# Reshaping a minibinder against a septal ring factor

The target is a septal ring factor from Gammaproteobacteria, or possibly one domain of it. The site runs along a long helix and onto neighbouring strands and loops. Our 66-residue binder meets it with two helices and an N-terminal loop.

Target sequence: MKQTREEVTTQKAELEEKQSQQQTLLYDQQAQQAKLEQARNERKKTLAGLESSIQEGQAQLGEMRANESKLRNSIARAAAAAKARAEKEAREAQAVRDKQQEASRKGTTYKPTENERSLMSRTGGLGSPRGQAYWPVRGSILHRYGEQLQGELRWKGIVIGASEGSEVKAIADGRVILADWLQGYGLVVVVEHGKGDMSLYGYNQSALVSVGTQVRAGQAIALVGSSGGQGRPSLYFEIRRQGQAVNPQPWLGR

Starting binder: QSSSILGPSIPAARQWGQLKALHKRLSKEIEEKAPMFTKEEQERLAKLRDGFGEELKEAAKELEAM

The two are predicted to dock like this:
């Protein structure tokens, strides 16, 4: 037979309640999906940001390493290019000494020419440190050889504070083997003194000499600059013997 | 004769110190935020972090050898 009016009304109410429950569940499911998508997007943003920050740090480190490598290579090339001349001049200086020895055996004296005296002086090395060398500039010592620089890094020379434009002087007779502007170092001048001895003058604003120039002790070779990152005008100064950095202060006179 | 003529420059050593501090800060942030990432994402970040750390160690050796 037919359903009663009350039975149909009850079944309709139950159907409407089930439809409402399904719509609520669908809305909740959609809201939950939106929350998950928002969380995934936030995670992706944070991940990308961290990866980008690491990669940017690596790029800056790579640029720093490349710049330091360029400096090292420039000095190595300058030293290699000067080697043949240094060997030739050492042989010529020995020939002058041989002439002096032969004259002494004969009871006479060989008097070197001015060129021969200059040659012997600029090829004789720096000798033992006895305060005989000129200060490259007068000023306060801001950093000493072997002082801690950054973490495990140590100074391989000294830093001398002085007025910008102060004259930087060759500490001894020699020949300029490098005069070049290098980012982070300013203008770098390197003087060879013979017997594997070199002096290096960094942080300069300008050079007064060029590669190949013979220099005398006390001769102005550069002007103090402020490119050294000390926040004030200064000179970086280094002595090397046979490629090894040494404490330069024992050579420097008072 | 193969030794460097110059010690590490002040700008390079200072920049290295700043980059080491950045690495430490990023390493801490990666650790603190690790629960937010999947295991694969954590491994990817760890590889990048460790690679940067190794590059910092190599750069320090290069600067010290100068």
């Amino acid at each position: 037979m037919k359903q009663t009016r009350e039975e149909v009304t009850t079944q309709k109410a139950e159907l409407e309640e089930k439809q409402s429950q399904q719509q609520t569940l669908l809305y909740d499911q959609q809201a939950q999906q939106a929350k998950l998508e928002q969380a995934r997007n936030e995670r992706k943003k944070t991940l990308a940001g961290l990866e980008s920050s690491i990669q940017e740090g690596q790029a800056q480190l790579g640029e720093m390493r490349a710049n330091e490598s360029k400096l090292r290579n420039s000095i190595a090339r300058a030293a290699a290019a000067a080697k043949a001349r240094a060997e030739k001049e050492a042989r010529e200086a020995q020939a002058v000494r041989d002439k002096q020895q032969e004259a002494s055996r004969k009871g006479t004296t060989y008097k070197p020419t001015e060129n021969e005296r200059s040659l012997m002086s600029r090829t004789g090395g720096l000798g033992s440190p006895r305060g005989q060398a000129y200060w490259p500039v007068r000023g306060s010592i801001l950093h000493r050889y072997g002082e801690q620089l950054q973490g495990e890094l140590r100074w391989k020379g000294i830093v001398i504070g002085a007025s910008e434009g102060s004259e930087v002087k060759a500490i001894a007779d020699g020949r300029v083997i490098l005069a070049d502007w290098l980012q982070g170092y300013g203008l770098v001048v390197v003087v060879e003194h013979g017997k594997g001895d070199m002096s290096l003058y960094g942080y300069n604003q300008s050079a007064l000499v060029s590669v190949g120039t013979q220099v005398r002790a006390g001769q102005a070779i550069a002007l103090v600059g402020s490119s050294g990152g000390q926040g004030r005008p200064s000179l970086y100064f280094e002595i090397r013997r046979q490629g090894q950095a040494v404490n330069p202060q024992p050579w420097l006179g008072r | 004769q193969s030794s460097s003529i110059l010690g590490p420059s002040i700008p390079a050593a200072r920049q290295w110190g700043q980059l080491k501090a950045l690495h430490k800060r990023l390493s801490k942030e990666i650790e603190e935020k690790a629960p937010m990432f999947t295991k694969e994402e954590q491994e990817r970040l760890a590889k990048l972090r460790d690679g940067f750390g190794e590059e910092l160690k190599e750069a320090a050796k290069e600067l010290e050898a100068m």

Nothing here was measured; structures and outcomes alike are computed predictions. Each mutant is built on, and compared with, the best design so far, the incumbent.

## Pro11→Glu/Arg14→Phe/Glu55→Gln/Glu64→Lys

In the binder's first helix, Pro11 rests on target Gly184 and Arg14 grazes Gly229. In the second, Glu55 hydrogen-bonds to target Gln58, and Glu64 sits near the like charge of target Glu152. What follows these substitutions is a predicted enhancement of binding, and the mutant becomes the incumbent.

Lys64 now forms a salt bridge with target Glu152, Glu11 hydrogen-bonds to Gln183, Phe14 brushes Gln150, and Gln55 keeps its bond. Relief of charge repulsion is plausible, but no substitution can take sole credit.

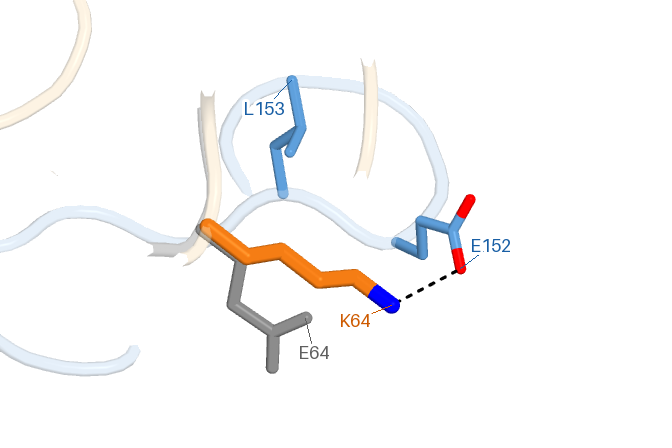
Glu64→Lys beside target Glu152 and Leu153, with the old side chain gray, the new one orange and target residues blue. Each close-up shows one of several predicted models, with close polar atoms joined by dashes; a bond that most other predictions lack is treated as absent in the text.

## Leu26→Ile

Leu26, in the first helix, lies against target Ser53 and Ile54. Here's the deal with this mutant: it is predicted to bind about the same, so the incumbent stays. Isoleucine keeps both partners, suggesting that either branching pattern fits.

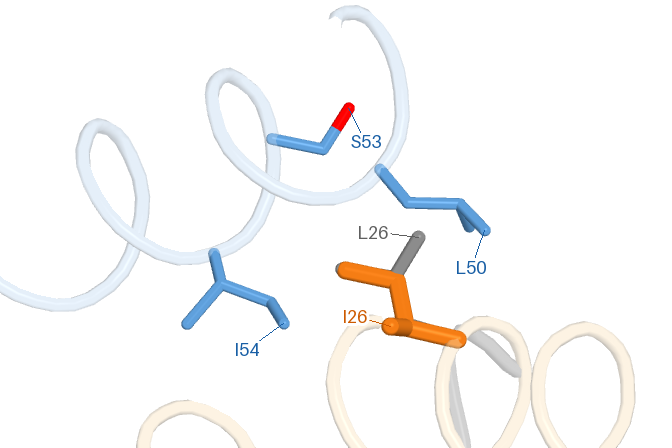
Leu26→Ile with target Leu50, Ser53 and Ile54.

## Ile10→Leu

Ile10 begins the first helix, against target Trp155. Set against the incumbent, the mutant's predicted affinity comes out even, and Ile10 stays. Leucine adds target Gln230 but probably covers the tryptophan much as before.

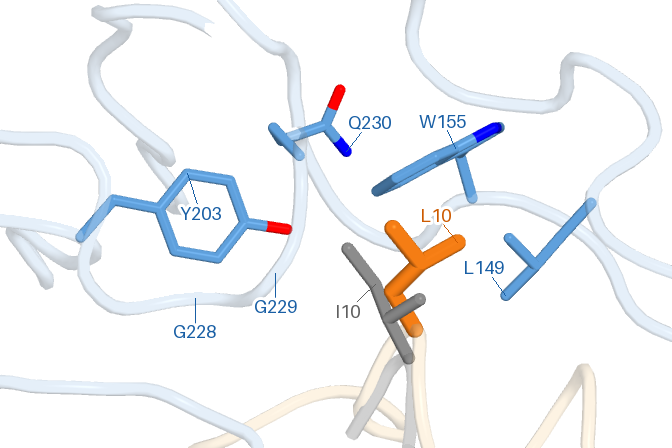
Ile10→Leu with target Trp155, Gln230 and their neighbours.

## Ser3→Asp/Ile5→Gln/Phe37→Ile/Lys64→Gln

In the N-terminal loop, Ser3 hardly reaches the target, while Ile5 contacts its Ile75 and Val190 and makes a backbone bond to Arg240. Phe37, between the helices, covers target Arg43, Thr46, Leu47 and Leu50; Lys64 pairs with Glu152. The modelled consequence is impaired binding, and the mutant is dropped.

Asp3 and Gln5 hold no steady contact, Ile37 reaches only target Arg43 and Leu47, and Gln64 trades the salt bridge for other loop contacts. I suspect polar glutamine suits Ile5's hydrophobic patch poorly, though its effect is not isolated.

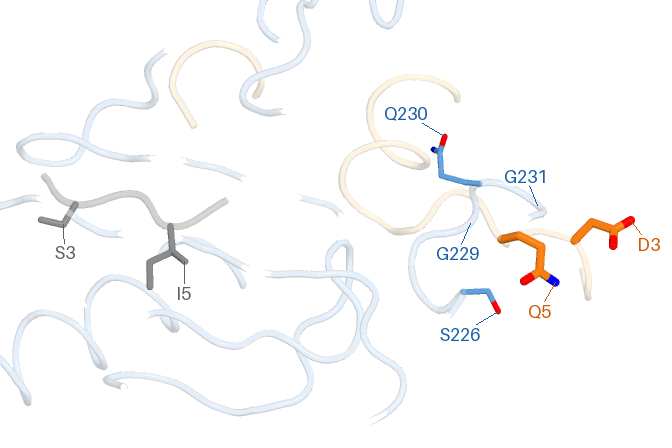
Ile5→Gln and Ser3→Asp, with the old binder laid onto the new pose and target Ser226 and Gln230 drawn.

## Gly17→Ser

Gly17, in the first helix, just brushes target Gln150. The story here is that the mutant is predicted to bind worse, so glycine stays.

Serine hydrogen-bonds to that glutamine, but binder Leu6 and Gly7 lose backbone bonds to target Arg240 and Glu238. The added side chain may shift how the binder sits, although the contacts alone do not settle the cause.

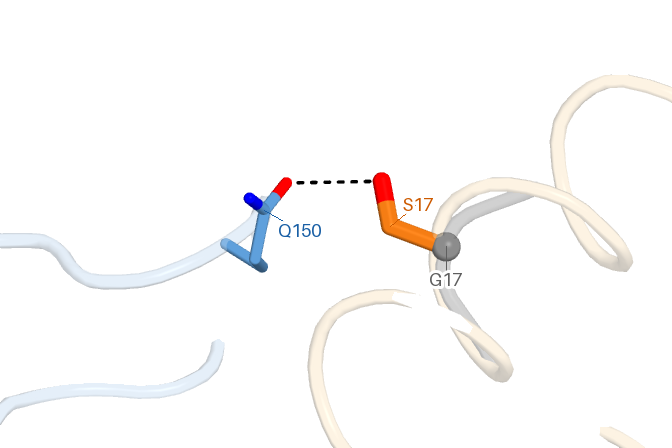
Gly17→Ser beside target Gln150.

## Ser3→Tyr

Ser3 only skims target Lys83 and Gly243. In computed affinity the mutant comes out level with the incumbent, which stays. Tyrosine reaches target Gln242 while binder Glu11 loses its bond to Gln183; these changes may cancel, or both may matter little.

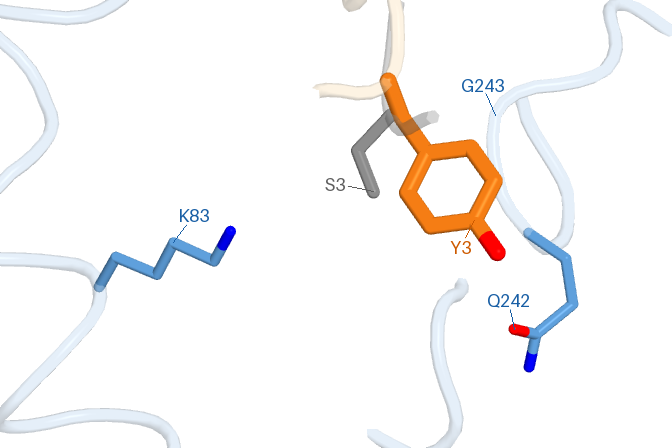
Ser3→Tyr with target Lys83, Gln242 and Gly243.

## Pro8→Val/Ile10→Gln/Leu22→Lys/Gln55→Leu

Pro8's backbone bonds to target Tyr185, Ile10 leans on Trp155, Leu22 grazes Ser53 and Gly57, and Gln55 bonds to Gln58. What follows for predicted binding is no net effect, and nothing is carried forward.

Val8 meets target Leu149, Gln10 keeps Trp155 and bonds to Gln230, and Lys22 forms a salt bridge with Glu56. Leu55 touches target Gln58 without the hydrogen bond. The new polar pairs may only repay the cost of shedding water.

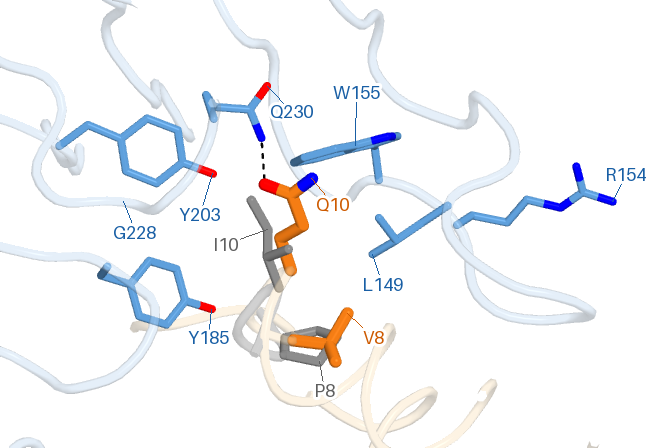
Ile10→Gln and Pro8→Val with target Leu149, Trp155, Tyr185 and Gln230.

## Phe37→Leu

Phe37 spreads over the target helix from Arg43 to Leu50. Here's how this mutant fares: it is expected to bind about as well, and Phe37 stays. Leucine only grazes target Arg43 and Leu47, so the ring's broad coverage seems dispensable.

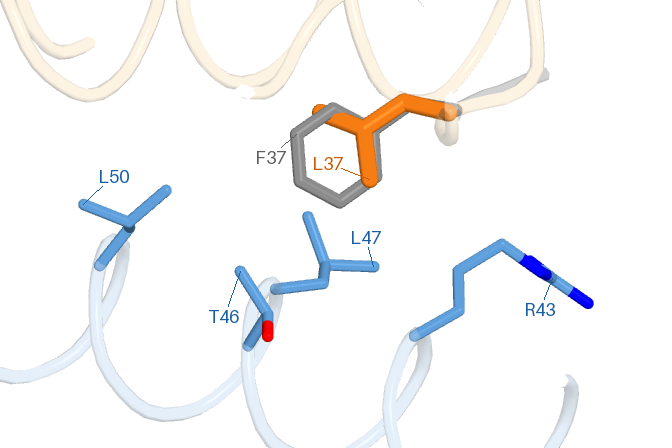
Phe37→Leu with target Arg43, Thr46, Leu47 and Leu50.

## Met36→Leu

Met36 ends the first helix, against target Arg43 and Thr46. Compared with the incumbent, modelled affinity comes out even, and methionine stays. Leucine retains only a glancing contact with that arginine, suggesting that this edge contributes little.

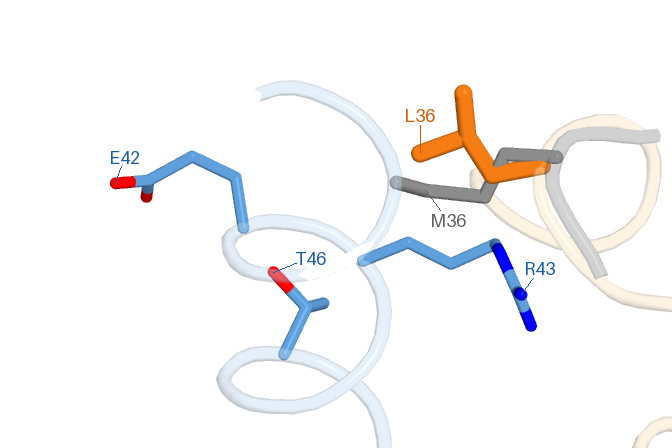
Met36→Leu with target Glu42, Arg43 and Thr46.

## Lys64→Asn

Lys64 pairs with target Glu152 and makes a backbone bond to Lys156. The substitution has no net effect on predicted binding and is not kept.

Asparagine loses the salt bridge, keeps the backbone bond and touches target Leu153. The bridge therefore looks optional; if this position helped earlier, removing the acid may have been what counted.

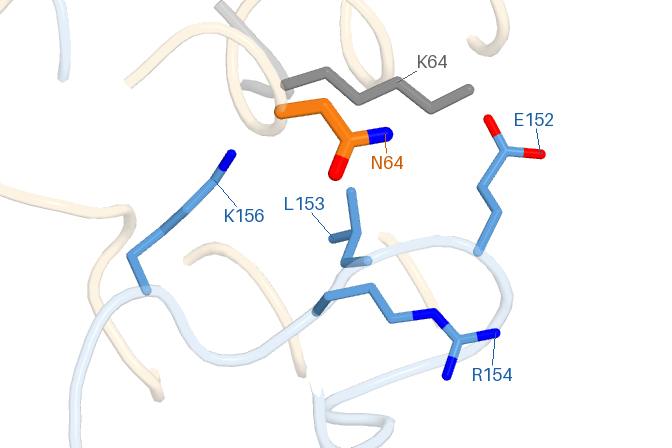
Lys64→Asn with target Glu152, Leu153, Arg154 and Lys156.

## Gly7→His/Ser9→His/Phe52→Val/Met66→Asp

Gly7 makes backbone bonds to target Arg72, Tyr185 and Glu238, and Ser9 bonds to Glu68 and Tyr185. Phe52, in the second helix, covers target Ile54, Gly57, Gln58 and Leu61; terminal Met66 rests on Arg72. The upshot is a mutant predicted to bind worse, and it is discarded.

His7 loses the backbone bonds, though His9 still bonds to target Glu68. Val52 retains only target Gln58, and Asp66 makes little contact. Crowding at the glycine and lost hydrophobic cover are both plausible causes.

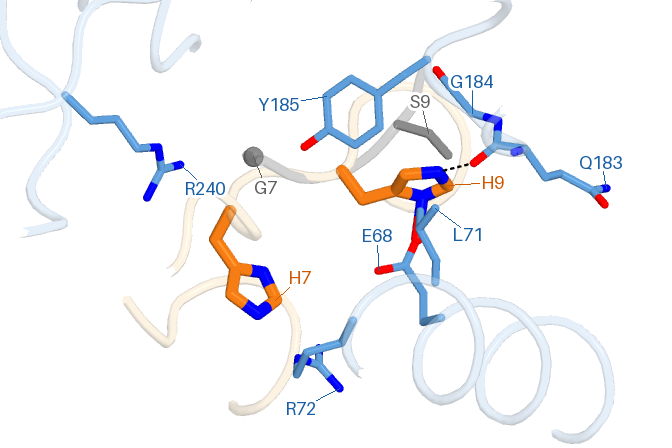
Ser9→His and Gly7→His with target Glu68, Arg72, Tyr185 and Arg240.

## Leu6→Trp/Leu19→His/Phe52→Leu/Ala59→Tyr

Leu6 nestles among target Ile75, Tyr185 and Leu200. Leu19 and Phe52 share target Gly57 and Leu61, and Ala59 meets Arg65. The mutant's predicted affinity comes out behind, so the incumbent stays.

Trp6 reaches across the target strands, but the binder loop loses several backbone bonds. His19 and Leu52 both leave target Leu61, which Tyr59 picks up. The bulky indole may displace the loop, though the helical substitutions could matter as much.

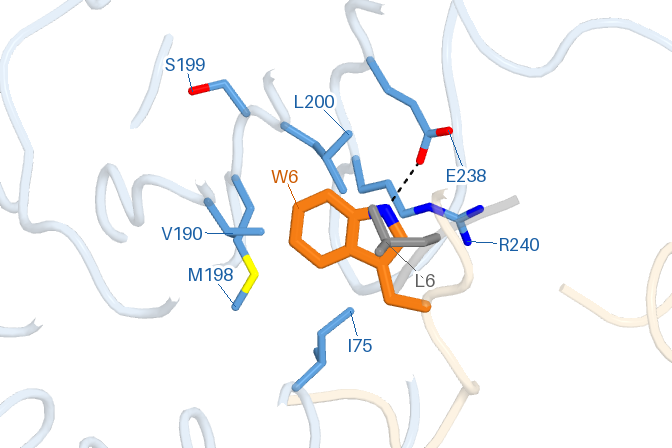
Leu6→Trp with target Ile75, Val190, Met198 and Leu200, the old binder laid onto the new pose.

## Gln55→Tyr

Gln55 hydrogen-bonds to target Gln58. Changing it brings no net effect on computed binding, and glutamine stays. Tyrosine lies along target Gln58, Leu61, Gly62 and Arg65 without that bond, so the position appears tolerant of quite different chemistry.

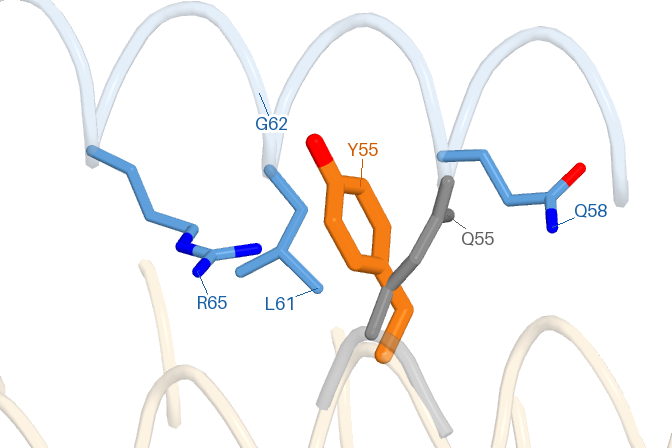
Gln55→Tyr with target Gln58, Leu61, Gly62 and Arg65.

## Ala13→Ile

Ala13, in the first helix, touches Leu149 in a target loop. Here's the deal with this one: it is predicted to bind better, and it becomes the incumbent.

Isoleucine spans target Leu149, Gln150 and Leu153, probably filling hydrophobic space that a methyl group leaves open. The gain comes even though binder Leu6 loses its contact with target Leu200 and its backbone bond to Arg240.

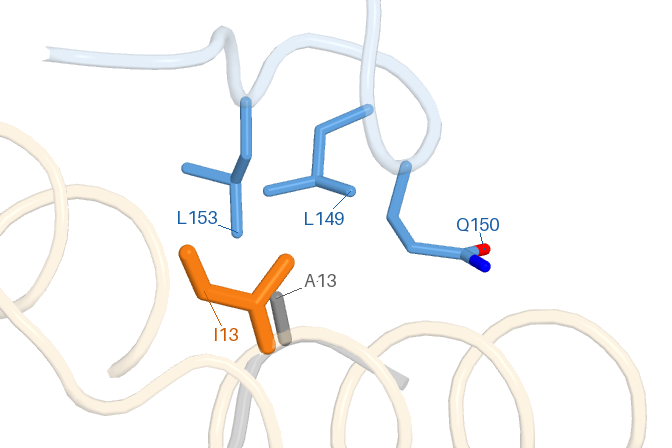
Ala13→Ile with target Leu149, Gln150 and Leu153.

## Glu11→Asn/Lys33→Asn/Phe37→Asp/Ala60→Phe

Glu11 now only grazes target Gln183 and Gly184. Lys33 rests on target Thr46, Phe37 covers the patch around Leu47 and Leu50, and Ala60 meets Glu152. Against the incumbent, predicted affinity comes out far behind, and the mutant is dropped.

Asp37 gains a salt bridge to target Arg43 but leaves Thr46 and Leu50. Asn33 makes a backbone bond to that arginine, Phe60 touches target Glu152 and Leu153, and Asn11 remains peripheral. A carboxylate against target Leu47 is probably costly, but the blame cannot be apportioned.

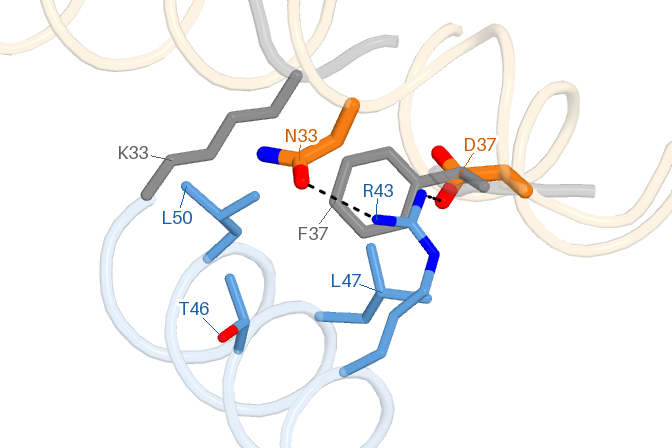
Phe37→Asp and Lys33→Asn with target Arg43, Thr46, Leu47 and Leu50.

## Ile5→Phe

Ile5 sits among target Ile75, Ile177 and Met198. What follows this substitution is a large predicted impairment of binding, so isoleucine stays.

Phenylalanine keeps those partners and adds target Ala79, Val190 and a backbone bond to Arg240, while binder Leu6 swaps target Leu182 for Leu200. These contacts do not explain the loss; perhaps the ring fits only with strain.

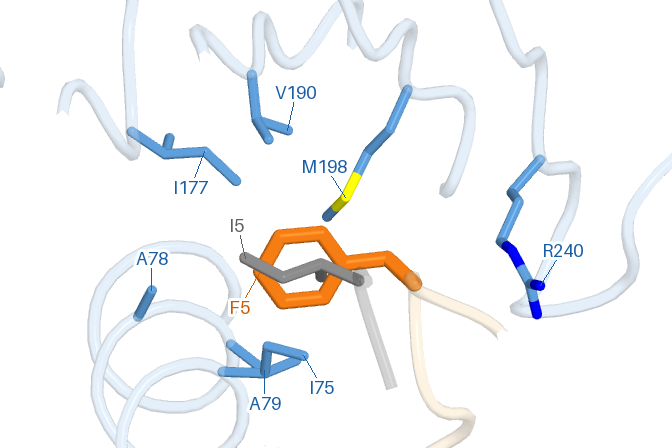
Ile5→Phe with target Ile75, Ala79, Ile177, Val190 and Met198.

## The final design and what the target wants

The best design carries Pro11→Glu/Ala13→Ile/Arg14→Phe/Glu55→Gln/Glu64→Lys. It is predicted to bind far better than the start, with a confidently modelled interface.

Final binder: QSSSILGPSIEAIFQWGQLKALHKRLSKEIEEKAPMFTKEEQERLAKLRDGFGEQLKEAAKELKAM

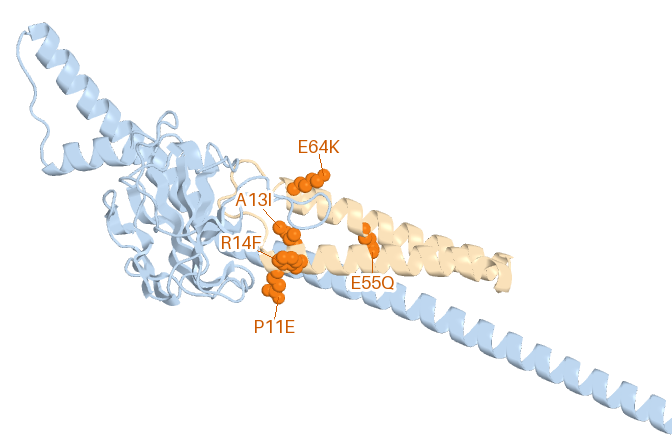
The final complex, with the target pale blue, the binder pale orange and side chains that differ from the start as orange spheres.

In the binder's N-terminal loop, the predictions favor aliphatic Ile5 and Leu6 against target Ile75 and the strands, with small Gly7 and Ser9 making backbone bonds to target Tyr185. They disfavor phenylalanine at position 5; the evidence against polarity there, or bulk at 6 and 7, comes only from combined substitutions.

In the helices, they favor isoleucine at 13 against target Leu149 and Leu153, the only gain traced to a single substitution, and glycine over serine at 17. Hydrophobic Leu19 and Phe52 look worth keeping around target Leu61, though neither was changed alone. Position 37 accepts phenylalanine or leucine, and 64 accepts lysine or asparagine; an acid is probably best avoided at both. Positions 3, 10, 26, 36 and 55 show some latitude, and extra contacts alone are no guarantee of better predicted binding.